The target is a DUF2249 domain-containing protein from Myxococcia, or possibly one domain of it: MELDIRIVPPREKHPAIFRTFDALGAGEAFTLINDHDPFPLRRQFEATRPGQFQWTYVEVGPVVWRVLIAKSAA

The starting binder is a nanobody of 120 residues: QVQLQESGGGLVQAGGSLRLSCAASGSSLRRYLMGWYRQAPGKQRELVAAILEDGYADYANSVKGRFTISRDNAANTVYLQMNSLKPEDTAVYYCNVQVVVRGGLVENYWGQGTQVTVSS

A model of the two together, with the target as the first chain:
Amino acid sequence: MELDIRIVPPREKHPAIFRTFDALGAGEAFTLINDHDPFPLRRQFEATRPGQFQWTYVEVGPVVWRVLIAKSAA
Amino acid sequence: QVQLQESGGGLVQAGGSLRLSCAASGSSLRRYLMGWYRQAPGKQRELVAAILEDGYADYANSVKGRFTISRDNAANTVYLQMNSLKPEDTAVYYCNVQVVVRGGLVENYWGQGTQVTVSS
Repeated sequence: MELDIRIVPPREKHPAIFRTFDALGAGEAFTLINDHDPFPLRRQFEATRPGQFQWTYVEVGPVVWRVLIAKSAA
Repeated sequence: QVQLQESGGGLVQAGGSLRLSCAASGSSLRRYLMGWYRQAPGKQRELVAAILEDGYADYANSVKGRFTISRDNAANTVYLQMNSLKPEDTAVYYCNVQVVVRGGLVENYWGQGTQVTVSS
């Protein structure tokens, strides 16, 4: 499953991302597609959902960033 | 517009150290992320380390404990201290600066790259 936030208005990006993550079952994942490194979002995941996610860079620019975000298994 | 000036690359023996620097300048600098990426010949680009304005940082697993990213906000400069270098660290290292501009949009700026070569 992919979530492309390049076309999402800036103030709607984070709500869409967290809604998508929270809807995942254990061990499920989505690929976030962005036009810049979403590192600040990773910090927010660490602050609000510690130990509950895994973060894997799949593509790191120069134009497109892809990050696999997985909900931890039980 | 942001201009990047990278320095610090070179040839070093395995076990040695290098320090990379990247100075950012320009009229649009405001809240920004700085990072180091690398690409070896025939390989995909990979993230090495990134650091936020307040110092929150993270690293690729392959460099944790050996590399340290830091920034000087007054000088708009990011550093990468690379210790205990290995031949597999050989790559072109790129500075990346991401600036938040009006409307919450983000502009990416890339350095030209600096070669790091680690000989055995």

Residues are numbered sequentially along each chain, without an antibody numbering scheme. The site on the target spans helical residues (Phe39, Pro40, Arg42, Arg43), strand residues (Tyr57, Val60, Trp65) and loops (Asp35, His36, Asp37, Pro62). The nanobody meets it with all three CDRs and part of its framework. Every structure and binding change here comes from computer prediction, with nothing measured at the bench. Each candidate is built from the best design so far, the current lead, and compared with it.

What does L33I do to the starting design? Leu33, in the binder's CDR1, rests against the target's Asp37 and Phe39. The candidate ranks far lower, and no reliable binding pose emerges. Isoleucine is just as hydrophobic but branches closer to the backbone, so shape probably matters here.

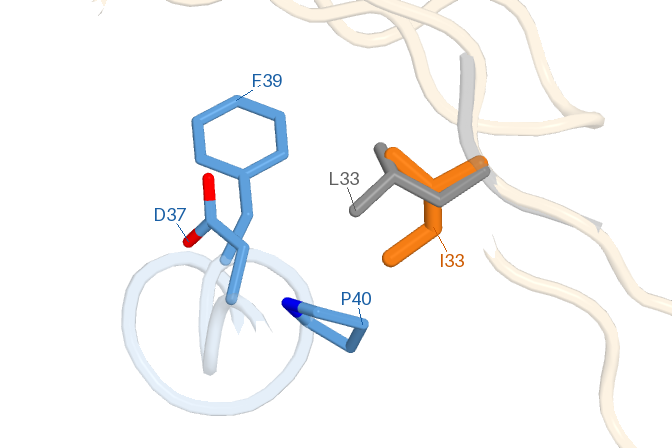
L33I overlaid on the lead's pose by target Asp37, Phe39 and Pro40, with the old side chain gray, the new one orange and target residues blue. Here and below, any dashes link polar atoms that lie close in one sampled model; the discussion ignores those that don't recur across predictions.

How do L52V and D58G fare together? In CDR2, Leu52 lies against the target's Phe39, Pro40 and Arg43, while Asp58 touches Phe39 and forms a salt bridge with Arg42. Computed binding goes down sharply, leaving the pose uncertain. Valine has less reach and glycine cannot pair with arginine, so either could be responsible.

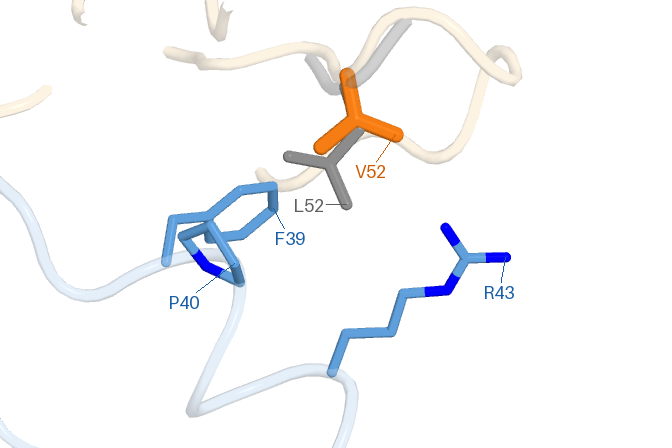
L52V on the lead's pose, with target Phe39, Pro40 and Arg43.

What about I51V with N108G? The binder's Ile51 only grazes the target's Phe39. Asn108, in CDR3, hydrogen-bonds to the target's Asp35 backbone and sits against His36 and Trp65. The pair is predicted to be very damaging, with no dependable pose. Glycine leaves nothing to lay against His36 and may loosen the loop, though the valine could also contribute.

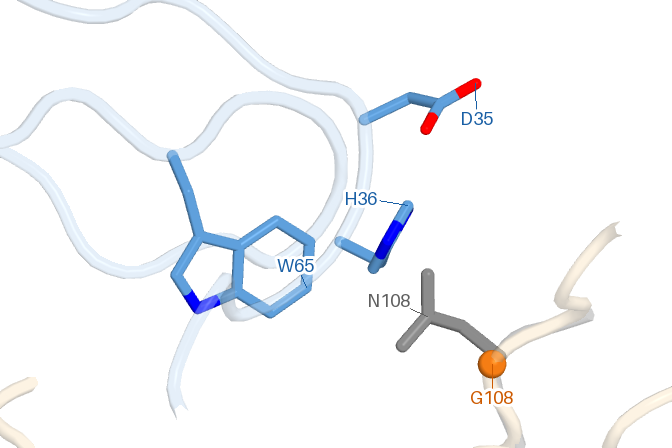
N108G on the lead's pose, near target Asp35, His36 and Trp65.

Where does combining L52Y and Q98M lead? The binder's Leu52 covers the target's Phe39, Pro40 and Arg43. Gln98, in CDR3, contacts the target's His36 and Asp37 and hydrogen-bonds to the Asp37 backbone. This candidate ranks much lower and cannot be placed with confidence. Tyrosine may crowd the helix, and methionine lacks the amide that makes the hydrogen bond.

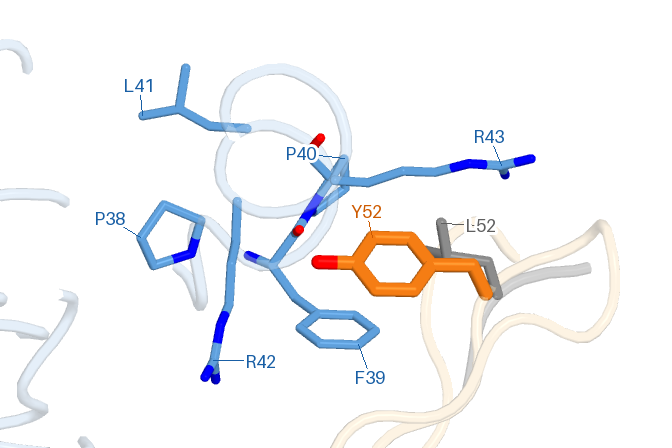
L52Y overlaid on the lead's pose, alongside target Pro38 through Arg43.

What happens with A50W? Ala50, in CDR2, presents its methyl group to the target's Phe39. Computed binding falls steeply, and no convincing complex forms. Going from a methyl to a double ring probably adds more bulk than the space beside Phe39 can take.

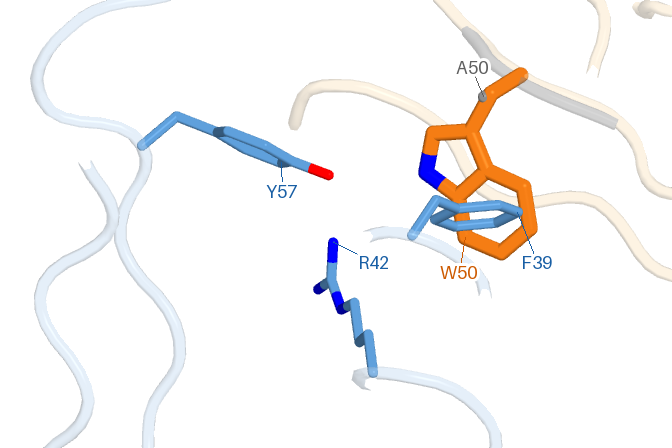
A50W on the lead's pose, among target Phe39, Arg42 and Tyr57.

How does the pairing of D58Y and V106D compare? The binder's Asp58 touches the target's Phe39 and pairs with Arg42, and Val106 in CDR3 leans on the target's His36. The candidate ranks far below the current lead, without a trustworthy pose. One replacement removes a charge that has a partner, and the other puts a charge at a nonpolar contact. Both are plausible causes.

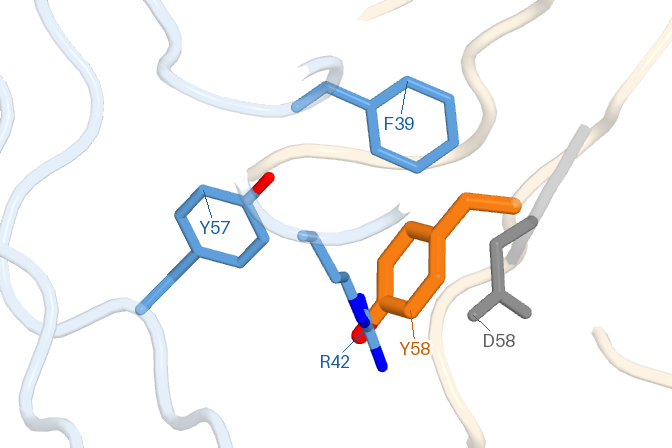
D58Y on the lead's pose, with target Phe39, Arg42 and Tyr57.

What is the effect of G103S? Gly103, in CDR3, just brushes the target's Pro10. The replacement is predicted to be strongly damaging, and the pose becomes unreliable. So faint a contact does not explain the result.

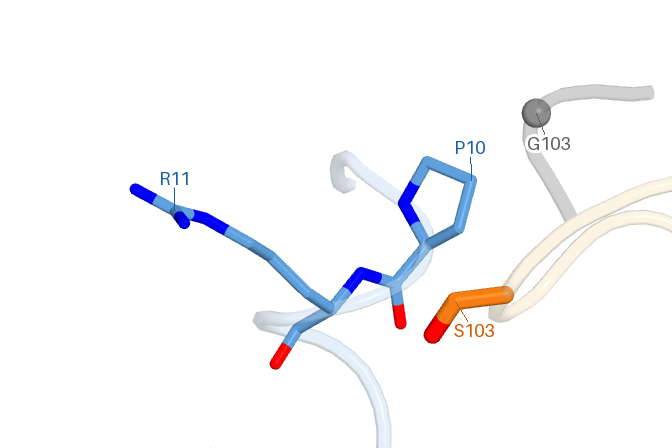
G103S overlaid on the lead's pose, near target Pro10 and Arg11.

And L33M with D54L? The binder's Leu33 sits on the target's Asp37 and Phe39, and Asp54 in CDR2 makes a salt bridge with the target's Arg43. Computed binding drops a long way, with no clear placement. Leucine cannot balance the arginine's charge, and flexible methionine may fit position 33 poorly, but their effects cannot be separated.

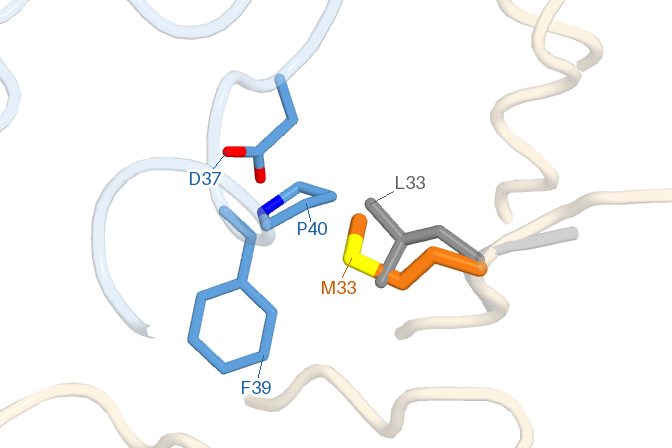
L33M on the lead's pose, beside target Asp37, Phe39 and Pro40.

What comes of D54S plus Q98N? The binder's Asp54 pairs with the target's Arg43, while Gln98 lies along His36 and bonds to the Asp37 backbone. The result ranks far lower and has no settled pose. Both positions stay polar, yet serine has no charge, and asparagine may be a carbon too short to reach the backbone.

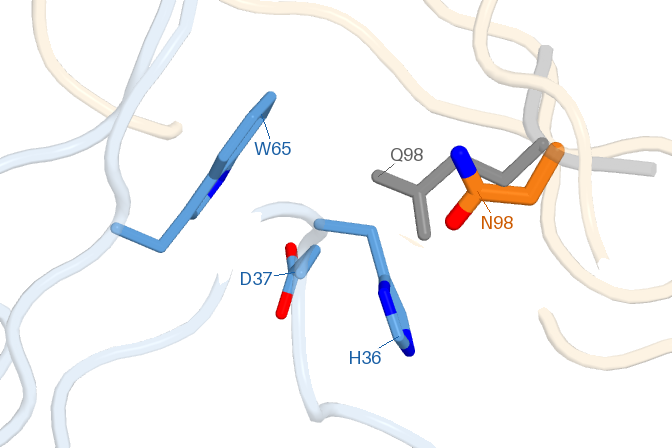
Q98N on the lead's pose, with target His36, Asp37 and Trp65.

How does the design respond to L33R? The binder's Leu33 touches both an acid and an aromatic ring on the target, Asp37 and Phe39. Computed binding goes down heavily, and no credible pose is found. Arginine could in principle pair with Asp37, but a long, charged side chain seems a poor match for the space next to Phe39.

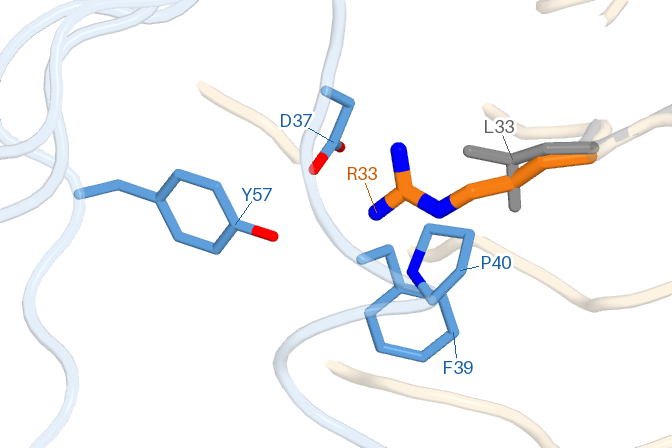
L33R overlaid on the lead's pose, amid target Asp37, Phe39, Pro40 and Tyr57.

What do L33Y and Y56H do in combination? The binder's Leu33 meets the target's Asp37 and Phe39, and Tyr56 in CDR2 lies against Phe39 and Arg43. Together they are predicted to be highly damaging, leaving the binder's position in doubt. Both alter the packing around Phe39, where tyrosine may be too bulky at 33 or histidine too small and polar at 56.

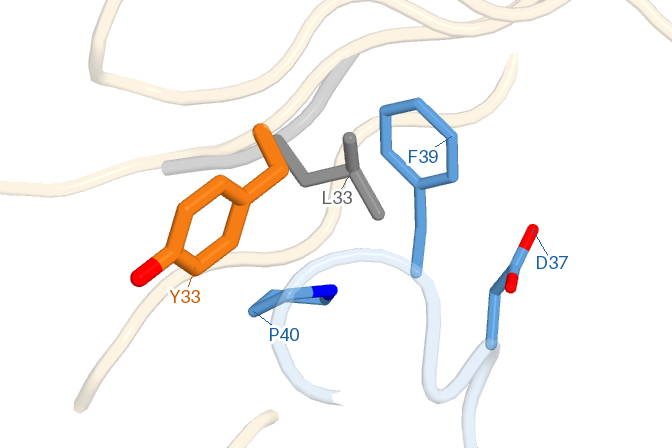
L33Y on the lead's pose, by target Asp37, Phe39 and Pro40.

How about A57I with Q98R? The binder's Ala57 has only a glancing contact with the target's Phe39, while Gln98 touches His36 and hydrogen-bonds to the Asp37 backbone. This candidate also ranks much lower, with no reliable pose. Arginine may overshoot the spot that glutamine's amide occupies, although the larger isoleucine could disturb CDR2 as well.

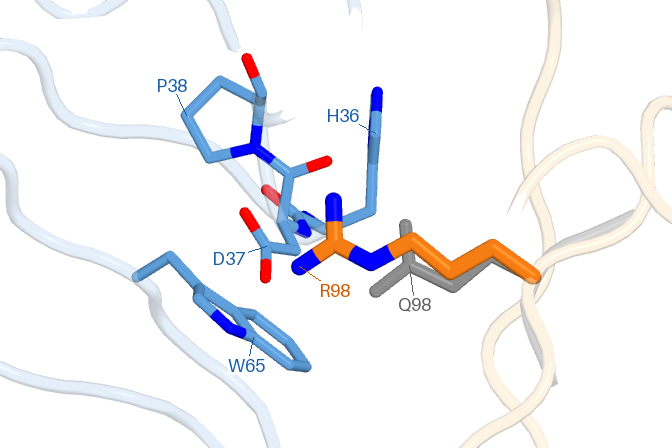
Q98R on the lead's pose, near target His36, Asp37, Pro38 and Trp65.

What follows from L52E and N108V? The binder's Leu52 rests on the target's Phe39, Pro40 and Arg43, and Asn108 bonds to the Asp35 backbone while touching His36 and Trp65. Computed binding goes up, and this candidate becomes the current lead, carrying both replacements forward. Glu52 keeps the contacts with Phe39 and Pro40 and adds a salt bridge to Arg43. Val108 still meets His36 but gives up the hydrogen bond and Trp65. The new charge pair is an appealing explanation, since glutamate supplies both a short hydrocarbon stem and an acidic tip, but neither replacement is tested alone.

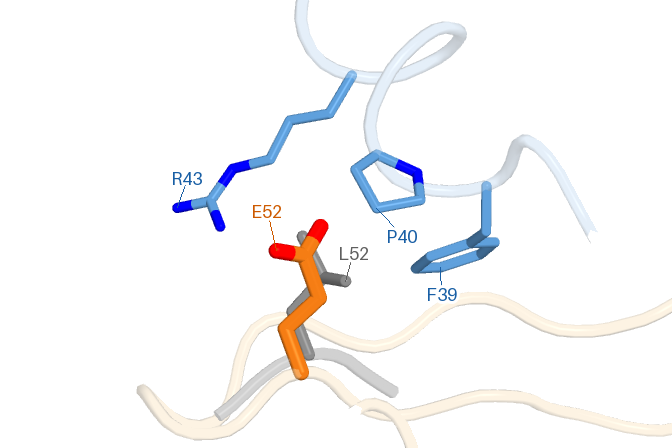
L52E with target Phe39, Pro40 and Arg43.

How do E52F and Q98N play out on this lead? The binder's Glu52 touches the target's Phe39 and Pro40 and pairs with Arg43, while Gln98 holds His36 and the Asp37 backbone. The candidate ranks far lower, and its pose is uncertain. Phenylalanine trades the salt bridge for a bulky ring, and asparagine again shortens the reach at 98, so the cost may be shared.

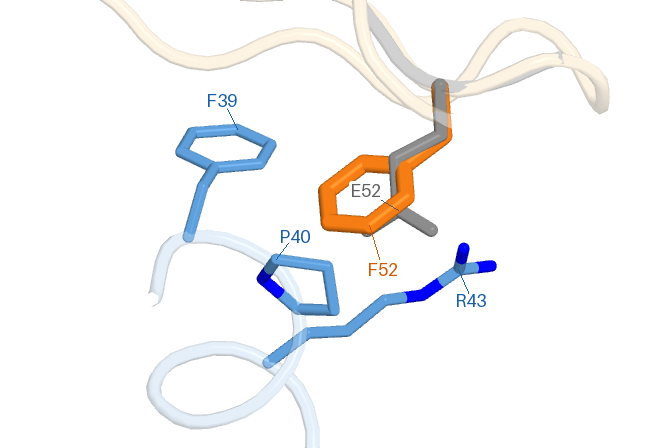
E52F overlaid on the lead's pose, against target Phe39, Pro40 and Arg43.

What does E52R do by itself? The binder's Glu52 lies across the target's Phe39 and Pro40, its charge matched by Arg43. The reversal is predicted to be severely damaging. The nanobody adopts a different pose, in which Arg52 forms a salt bridge with the target's Asp37. Repulsion from Arg43 probably disfavors the original arrangement, and the new pairing does not appear to compensate.

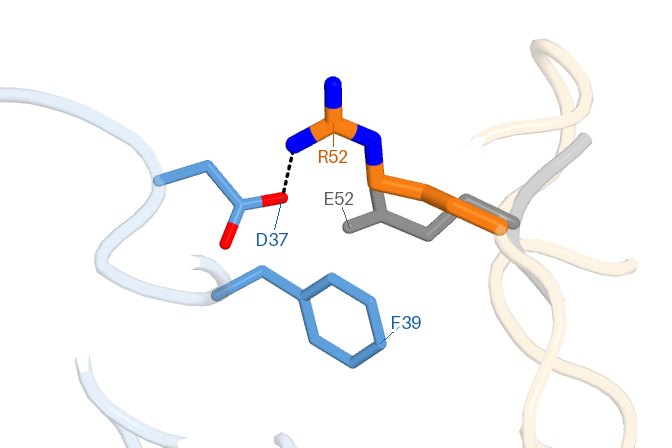
E52R with target Asp37 and Phe39, the previous binder overlaid on the new pose.

Where do D54T and G103L rank? The binder's Asp54 is paired with the target's Arg43, and Gly103 skims Pro10. They land far below the current lead, with no dependable pose. Threonine removes a negative charge beside Arg43, and leucine might strain CDR3. Every replacement of Asp54 so far has had a companion, so the case for its charge is suggestive only.

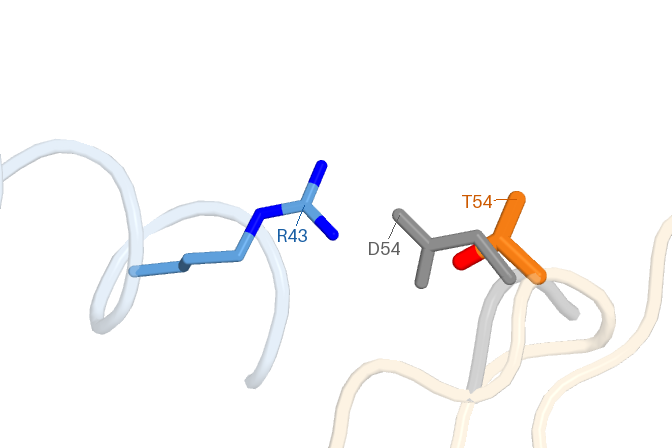
D54T beside target Arg43.

What difference does A50I make? The binder's Ala50 touches just Phe39 on the target. This candidate ranks higher and takes over as the current lead. Ile50 packs against the target's Asp37 as well as Phe39, and the binder's Leu33 gains a contact with Pro40. Isoleucine likely fills room that alanine leaves empty, without the bulk of tryptophan.

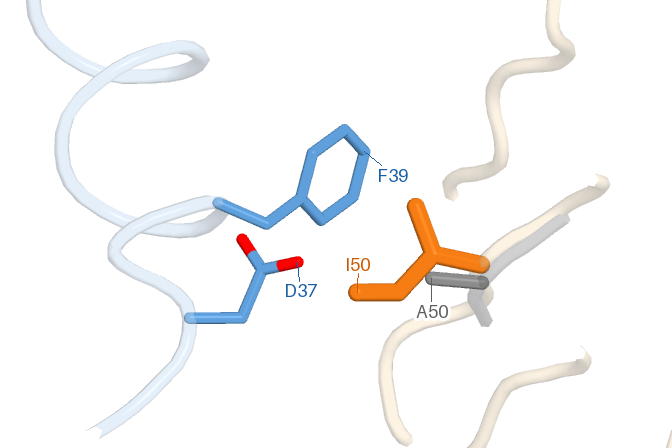
A50I next to target Asp37 and Phe39.

What does G103S do in this background? The binder's Gly103 still makes only light contact with the target's Pro10. The replacement is predicted to be tolerated, ranking about level with the current lead, which stays in place. Ser103 has no persistent contact with the target. The contacts do not explain why the same replacement ranks so poorly in the starting design, but the contrast shows that a predicted effect can depend on the rest of the sequence.

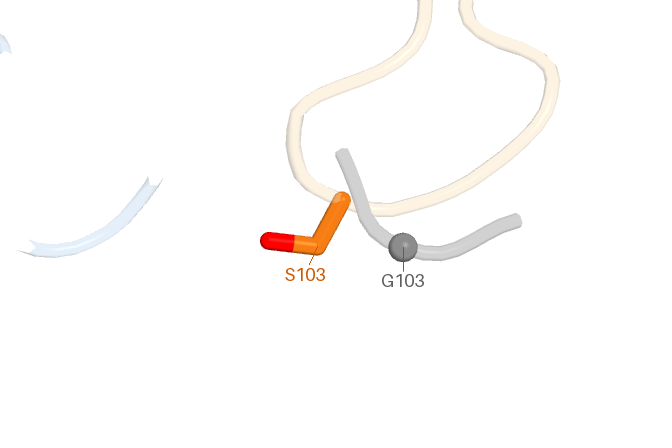
G103S, with no target residue close enough to be drawn.

The best design overall carries A50I, L52E and N108V. It ranks far higher than the start, and its interface is predicted with confidence.

Its sequence is: QVQLQESGGGLVQAGGSLRLSCAASGSSLRRYLMGWYRQAPGKQRELVAIIEEDGYADYANSVKGRFTISRDNAANTVYLQMNSLKPEDTAVYYCNVQVVVRGGLVEVYWGQGTQVTVSS

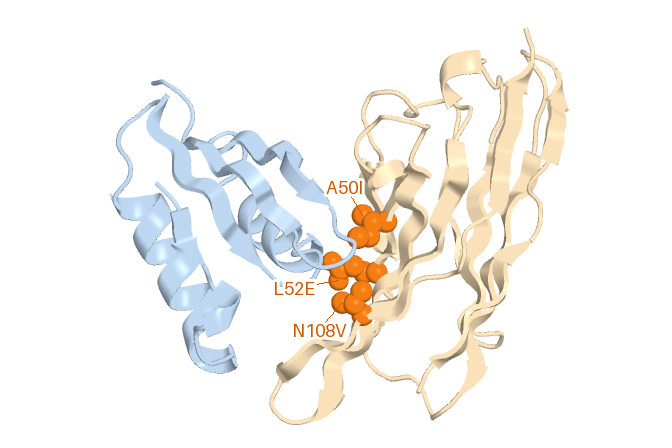
The whole final complex, with the target pale blue, the binder pale orange and the side chains that differ from the start as orange spheres.

So what does this target want from a binder? The predictions favor close, moderately sized packing around its Phe39, with leucine at binder position 33 and isoleucine at 50, and Tyr56 alongside. They also favor acids facing the target's helical arginines: the binder's Glu52 and Asp54 toward Arg43, and Asp58 toward Arg42.

Along the target's His36 and Asp37, the favored design keeps Gln98 for its backbone hydrogen bond and sets Val106 and Val108 against His36. The framework completes the modelled interface, though none of these positions is varied. The binder's Tyr37 hydrogen-bonds to the target's Asp37 and Trp65 and joins Arg45 on Val60. Its Leu47 meets the target's Tyr57, and its Trp110 lies on Pro62 and Trp65.

The clearest things to avoid, judging by single replacements, are isoleucine or arginine at binder position 33, tryptophan at 50 and arginine at 52. Paired replacements add more tentative warnings against aromatic rings at 52, losing the acids at 54 and 58, and changing Gln98.